Reshaping a nanobody for a LytTR-type domain protein

The surface in question is a patch of beta strands and their connecting loops near the N-terminus of an HTH LytTR-type domain-containing protein from Sphingobacteriaceae. All structures here are computed, and each outcome reflects how a structure prediction model rates the variant's interface, with nothing measured.

Target sequence: MSCATFQEVFSNNSGVVYQCDLESCFYVEFEGKRAKYSVRNLMQLKRKLDHFKIEEIFAVDSLNPSGVEIVTISTTNYCYILNPLQIIRFRELLDQTFFNLHVNQVLKDCLQYAVLA

Starting nanobody: QVQLVESGGGSVQAGGSLRLSCAASGNTSSIRIMGWFRQGPGKEREGVASIRTIGGSTYYTDSVKGRFTISQDNAKNTIYLQMNSLKPEDTAMYFCAGAPRLTWEPLLPSNYAYWGRGTQVTVSS

Structure prediction before any mutation:
Amino acid sequence: MSCATFQEVFSNNSGVVYQCDLESCFYVEFEGKRAKYSVRNLMQLKRKLDHFKIEEIFAVDSLNPSGVEIVTISTTNYCYILNPLQIIRFRELLDQTFFNLHVNQVLKDCLQYAVLA
Amino acid sequence: QVQLVESGGGSVQAGGSLRLSCAASGNTSSIRIMGWFRQGPGKEREGVASIRTIGGSTYYTDSVKGRFTISQDNAKNTIYLQMNSLKPEDTAMYFCAGAPRLTWEPLLPSNYAYWGRGTQVTVSS
């Protein structure tokens, strides 16, 4: 049995991210790859994907003729092998996920301090 | 306000093939995932295969991987289940189902809100 408080944070054509409050974790599916993330590991993934510069990942040269990048998550065995379009799509998935998490936190904070119940 | 209608069931000898269809009507834009479930005699309903309506990700229970293929035709609001290499254990009432929300457990019947009446599949040895 998985988490009873499973909640979709964001989804698009490339994937979906769920939040599980009971386990304090996230579940990420990206182009068929499914993995469970702690908050810290999801933040690590976000930071690693954000580090790529668009102009650099599309540049093909003799030092990276395959054109793919490898993204690993420390403390896990997770490994992504991503072409430039996949990097863009994964960043889109996570950018919107984190935006939605921020919006949800702002709404929660406002309701906590609301005088009107 | 969503209706699901299955077709394509029947009897077939072991090793044979069948193709099930499920047409959705009504408020079909609300459906985020559709799938096939089955219930054999004296058994609980179990997930067989499901597919996200946007993006097309598919999910299969282990016992059907490599033998069954779920697909969709979004223009017709229809999903299909191509069942190859059928075994007597595949004998069951097959139900089409849909849900308005995605879930990490896409083969769990309790996550589905809309259900068809079912179509019988019988595989004889």

Numbering runs sequentially along each chain, without an antibody numbering scheme. Each step mutates the nanobody and is compared with the parent, the best design so far. The starting design cannot be placed reliably on the target, so its residues have no known partners.

What happens when Y59W enlarges an aromatic side chain in CDR2? The variant scores below the parent. Its placement is also uncertain, so contacts offer no explanation.

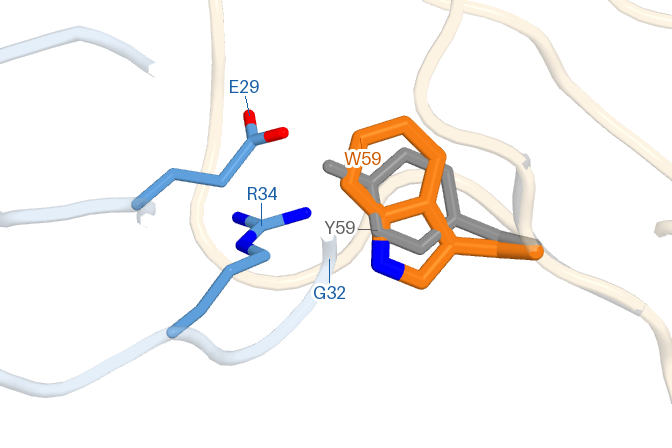
Y59W near target E29, G32 and R34, with the old binder laid onto the new pose, the old side chain gray, the new one orange and target residues blue. Here and below, any dashes link polar atoms that lie close in one sampled model; the text counts only contacts that most of the models share.

How does CDR3 respond to E105P with P106D, which shifts the proline back one place and the acid forward? The pair ranks lower. No dependable pose emerges, and the two effects cannot be separated.

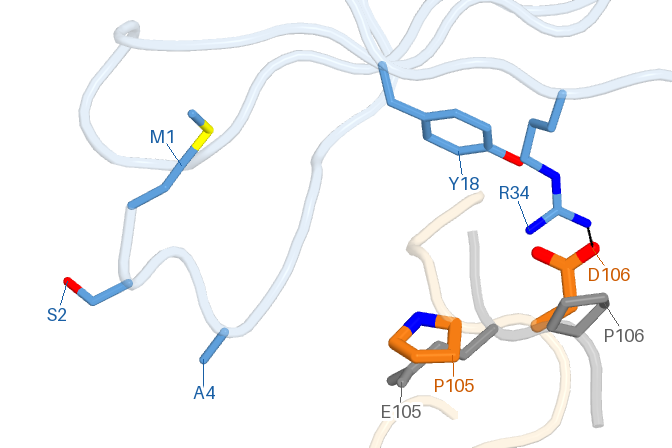
E105P and P106D with target S2, Y18 and R34.

What does L102R do by replacing a hydrophobic CDR3 side chain with a long, positive one? It is expected to make a weaker binder, and the arginine has no identifiable partner.

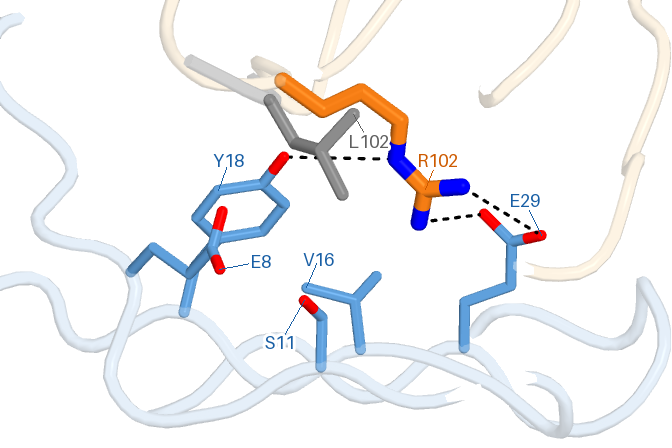
L102R with target E8, V16, Y18 and E29.

Does it matter if E105D shortens a CDR3 acid by one carbon? The design scores below the parent despite the conserved charge, and its position remains unsettled.

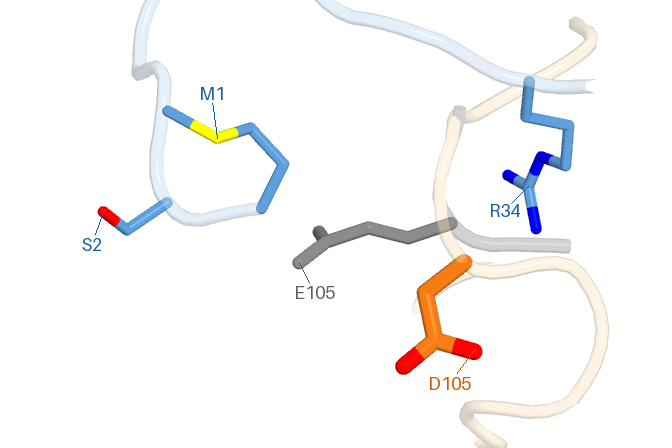
E105D with target M1, S2 and R34.

How does T103I fare, keeping a branched side chain in CDR3 but removing its hydroxyl? It ranks lower. The added hydrophobic surface brings no definite docking.

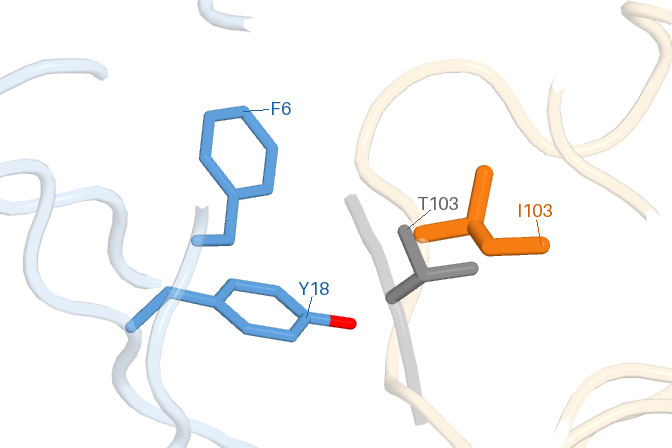
T103I with target F6 and Y18.

What follows when R52G in CDR2 and L102G in CDR3 remove two side chains? A weaker binder is expected. Glycine gives up packing surface and loosens loops, but without a credible pose that reason is a guess.

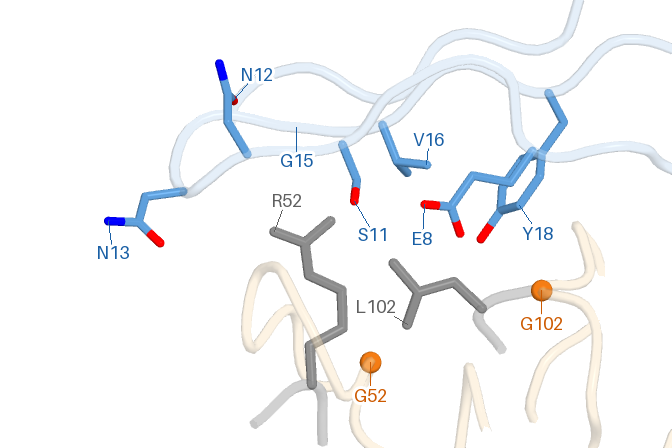
R52G and L102G with target E8, N13, V16 and Y18.

What about W104Y, a smaller aromatic with a hydroxyl in CDR3? This variant scores below the parent, with no trustworthy contacts to show why.

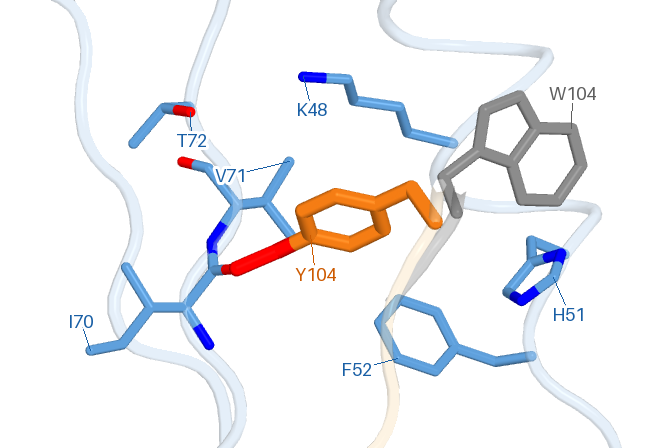
W104Y near target K48, H51, F52 and I70, with the old binder laid onto the new pose.

How does R52N compare, exchanging a positive charge in CDR2 for a short, neutral amide? It ranks lower, and the model remains unsure where the nanobody sits.

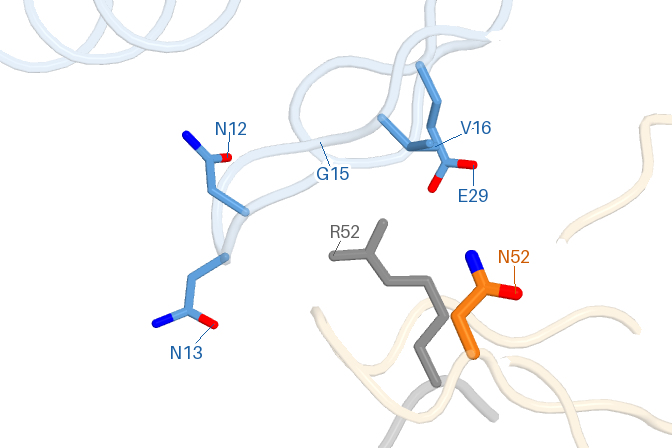
R52N with target N13, G15, V16 and E29.

What comes of pairing R32H, a less basic residue in CDR1, with T103M, a flexible hydrophobic one in CDR3? Predicted binding is weaker. The interface stays undefined, and neither mutation can be singled out.

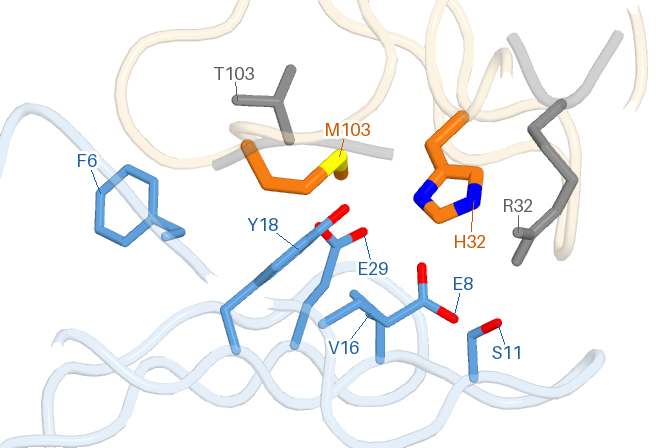
R32H and T103M with target F6, E8, S11 and Y18.

Where does Y59D leave the design, with a small acid replacing the CDR2 ring? It scores below the parent and is no more firmly placed.

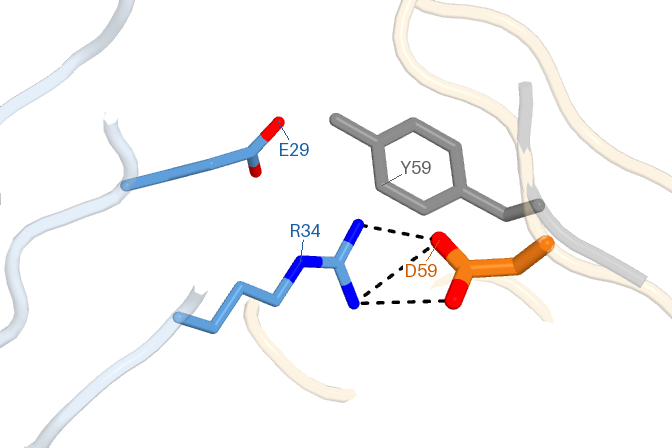
Y59D with target E29 and R34.

How do W104Y and E105T behave together, shrinking the CDR3 aromatic and removing the neighboring charge? The combination ranks lower, as W104Y does alone. With the pose still in doubt, the threonine's role is unknown.

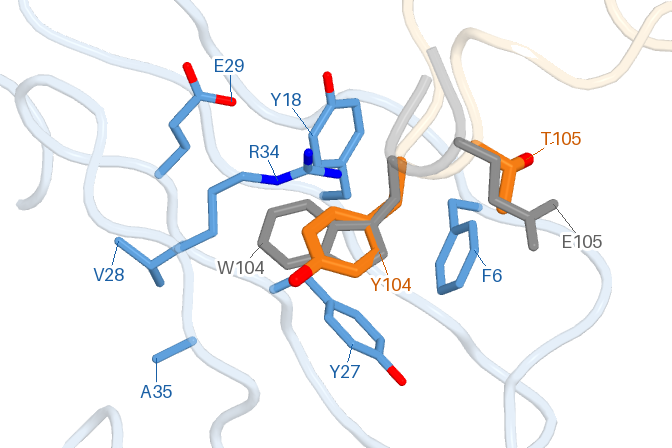
W104Y and E105T with target F6, Y18, Y27 and R34.

What is the effect of S57D, which puts a negative charge on a small polar site in CDR2? The result is expected to be a weaker binder, again without an interpretable interface.

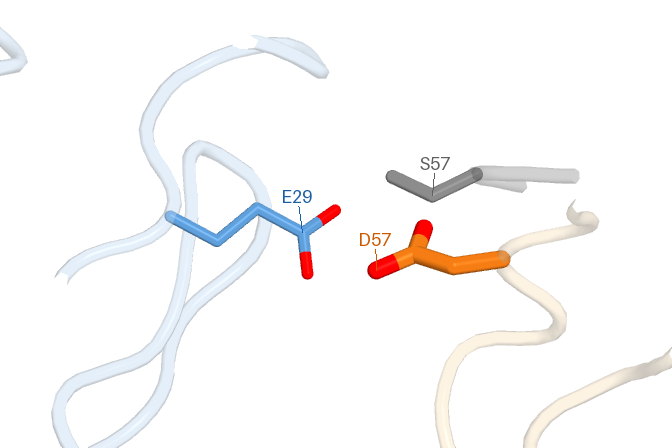
S57D with target E29.

And what if S57W replaces that same serine with a large aromatic? The variant scores far above the parent and takes its place. The nanobody now has a defined pose, in which W57 hydrogen-bonds to the backbone of target N13 and lies against target E31 and G32. Tryptophan probably anchors it by bridging two loops, offering both a broad ring and a hydrogen-bond donor. Serine and aspartate are too short to cover that span.

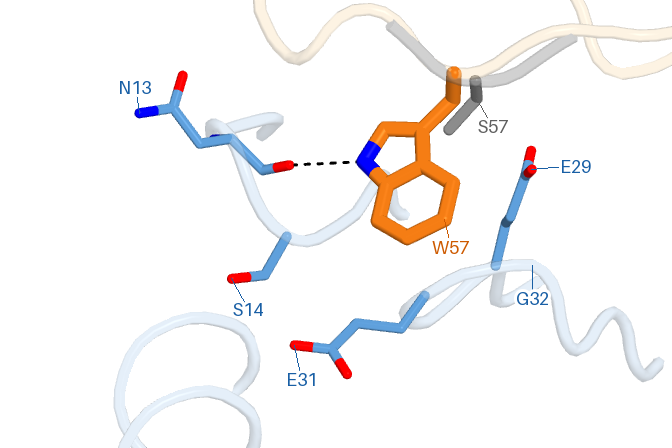
S57W with target N13, S14, E31 and G32.

What do Y59L and T103P do to this parent? Its Y59 both touches and hydrogen-bonds to target E29, while the backbone of its T103 hydrogen-bonds to target Y18. The double mutant ranks far lower, and the pose becomes unreliable again. Leucine cannot keep the tyrosine's hydrogen bond, and proline restricts the backbone and lacks an amide hydrogen. This step alone cannot tell which matters more.

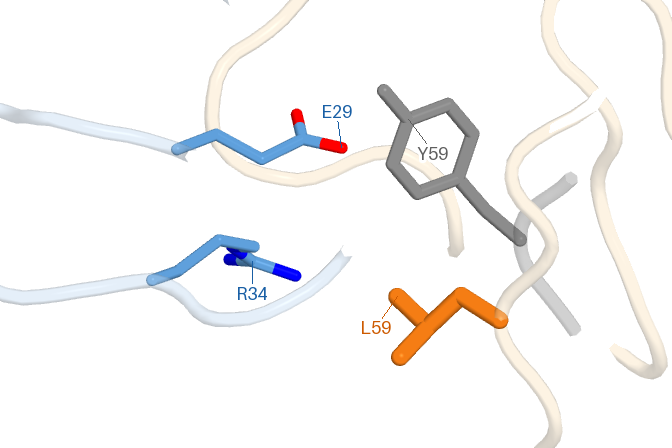
Y59L with target E29 and R34.

How does the design respond to I54L with L102N? In the parent, I54 of CDR2 rests against target N13, and L102 of CDR3 against target V16 and Y18. The variant is expected to be a stronger binder and becomes the parent, carrying both mutations alongside W57. L54 now reaches target N12 as well as N13. N102 retains the V16 and Y18 contacts and adds a hydrogen bond to target E8, although the nanobody's R32 loses its salt bridge to that glutamate. Asparagine, similar to leucine in shape but polar, plausibly suits a spot where an acid borders hydrophobic groups. The credit cannot be divided between the two mutations.

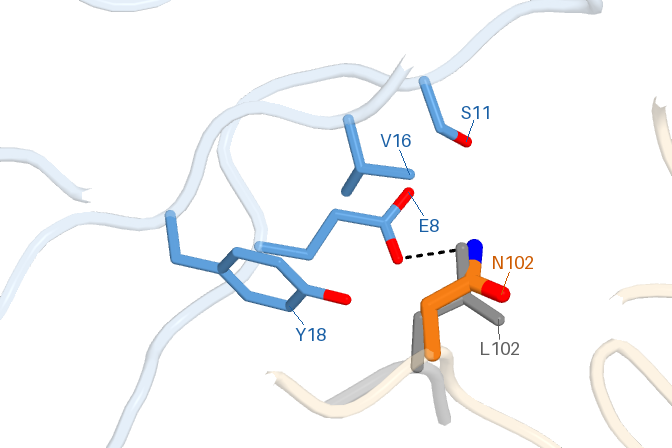
L102N with target E8, S11, V16 and Y18.

What does Y59L do on its own, with Y59 still touching and hydrogen-bonding to target E29? It scores above the parent and is carried forward. L59 lies against target R34 instead, and the nanobody's W57 loses its contact with target G32. A compact hydrophobic side chain may fit well along the arginine's aliphatic stem, though the contacts do not fully explain the gain. The result also suggests that T103P caused the earlier pair's large drop, with the caveat that the parent has since changed.

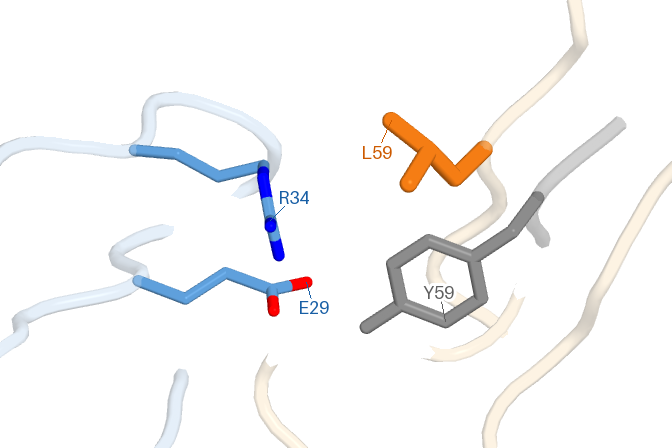
Y59L with target E29 and R34.

How does E105D fare in this setting, where the nanobody's E105 sits against target F6? It ranks lower, so the parent stays. D105 only grazes target S2, and a new contact between the nanobody's W104 and target E29 does not make up the difference. Glutamate's extra carbon probably supplies the reach and nonpolar surface needed to meet the F6 ring.

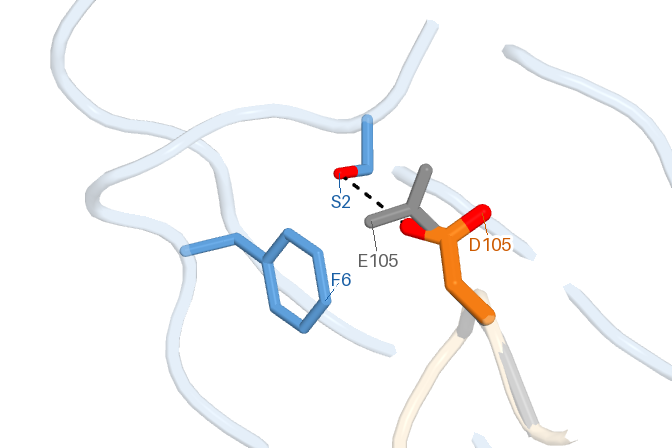
E105D with target S2 and F6.

What happens when N102A trims the residue that hydrogen-bonds to target E8 and contacts target V16 and Y18? The variant is expected to be a far weaker binder, and the parent is kept. A102 makes only glancing contact with E8 and Y18. The nanobody's R32 regains its salt bridge to target E8 and hydrogen-bonds to target S11, and its W57 meets target G32 again, yet these do not compensate. Since leucine also supports a defined pose, the loss probably reflects missing bulk as well as the missing hydrogen bond.

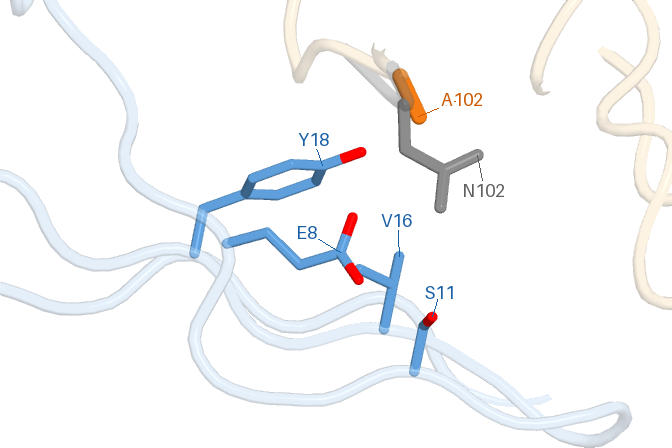
N102A with target E8, S11, V16 and Y18.

The best design overall carries I54L, S57W, Y59L and L102N. It ranks far higher than the start, and its interface is predicted with confidence.

Final nanobody: QVQLVESGGGSVQAGGSLRLSCAASGNTSSIRIMGWFRQGPGKEREGVASIRTLGGWTLYTDSVKGRFTISQDNAKNTIYLQMNSLKPEDTAMYFCAGAPRNTWEPLLPSNYAYWGRGTQVTVSS

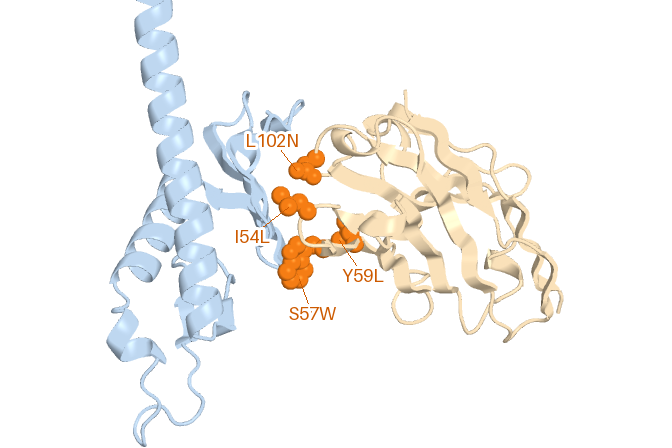
The whole final complex, with the target pale blue, the binder pale orange and side chains that differ from the start as orange spheres.

On this target, the predictions favor a binder that covers the loops with CDR2 and the strands with CDR3. In CDR2, the clearest preference is tryptophan at 57, linking the target's N13 backbone to E31. Leucine is favored at 59, against target R34. Leucine at 54 covers target N12 and N13, though it is never tested alone. The original R52 lies over target G15 and V16 and forms a salt bridge with E29.

In CDR3, the predictions favor asparagine at 102, large enough to meet target V16 and Y18 and able to hydrogen-bond to E8. Position 103 appears to need a backbone free to bond with target Y18. W104 spreads across target F6, Y18, Y27, V28, R34 and A35, with a backbone hydrogen bond to R34, and glutamate at 105 reaches target F6. Replacements for R52 and W104 are tried only before a pose is established, so the case for keeping them rests largely on their modelled contacts.

The predictions argue against a small residue at 57 or 102, a shorter acid at 105 and, less directly, proline at 103.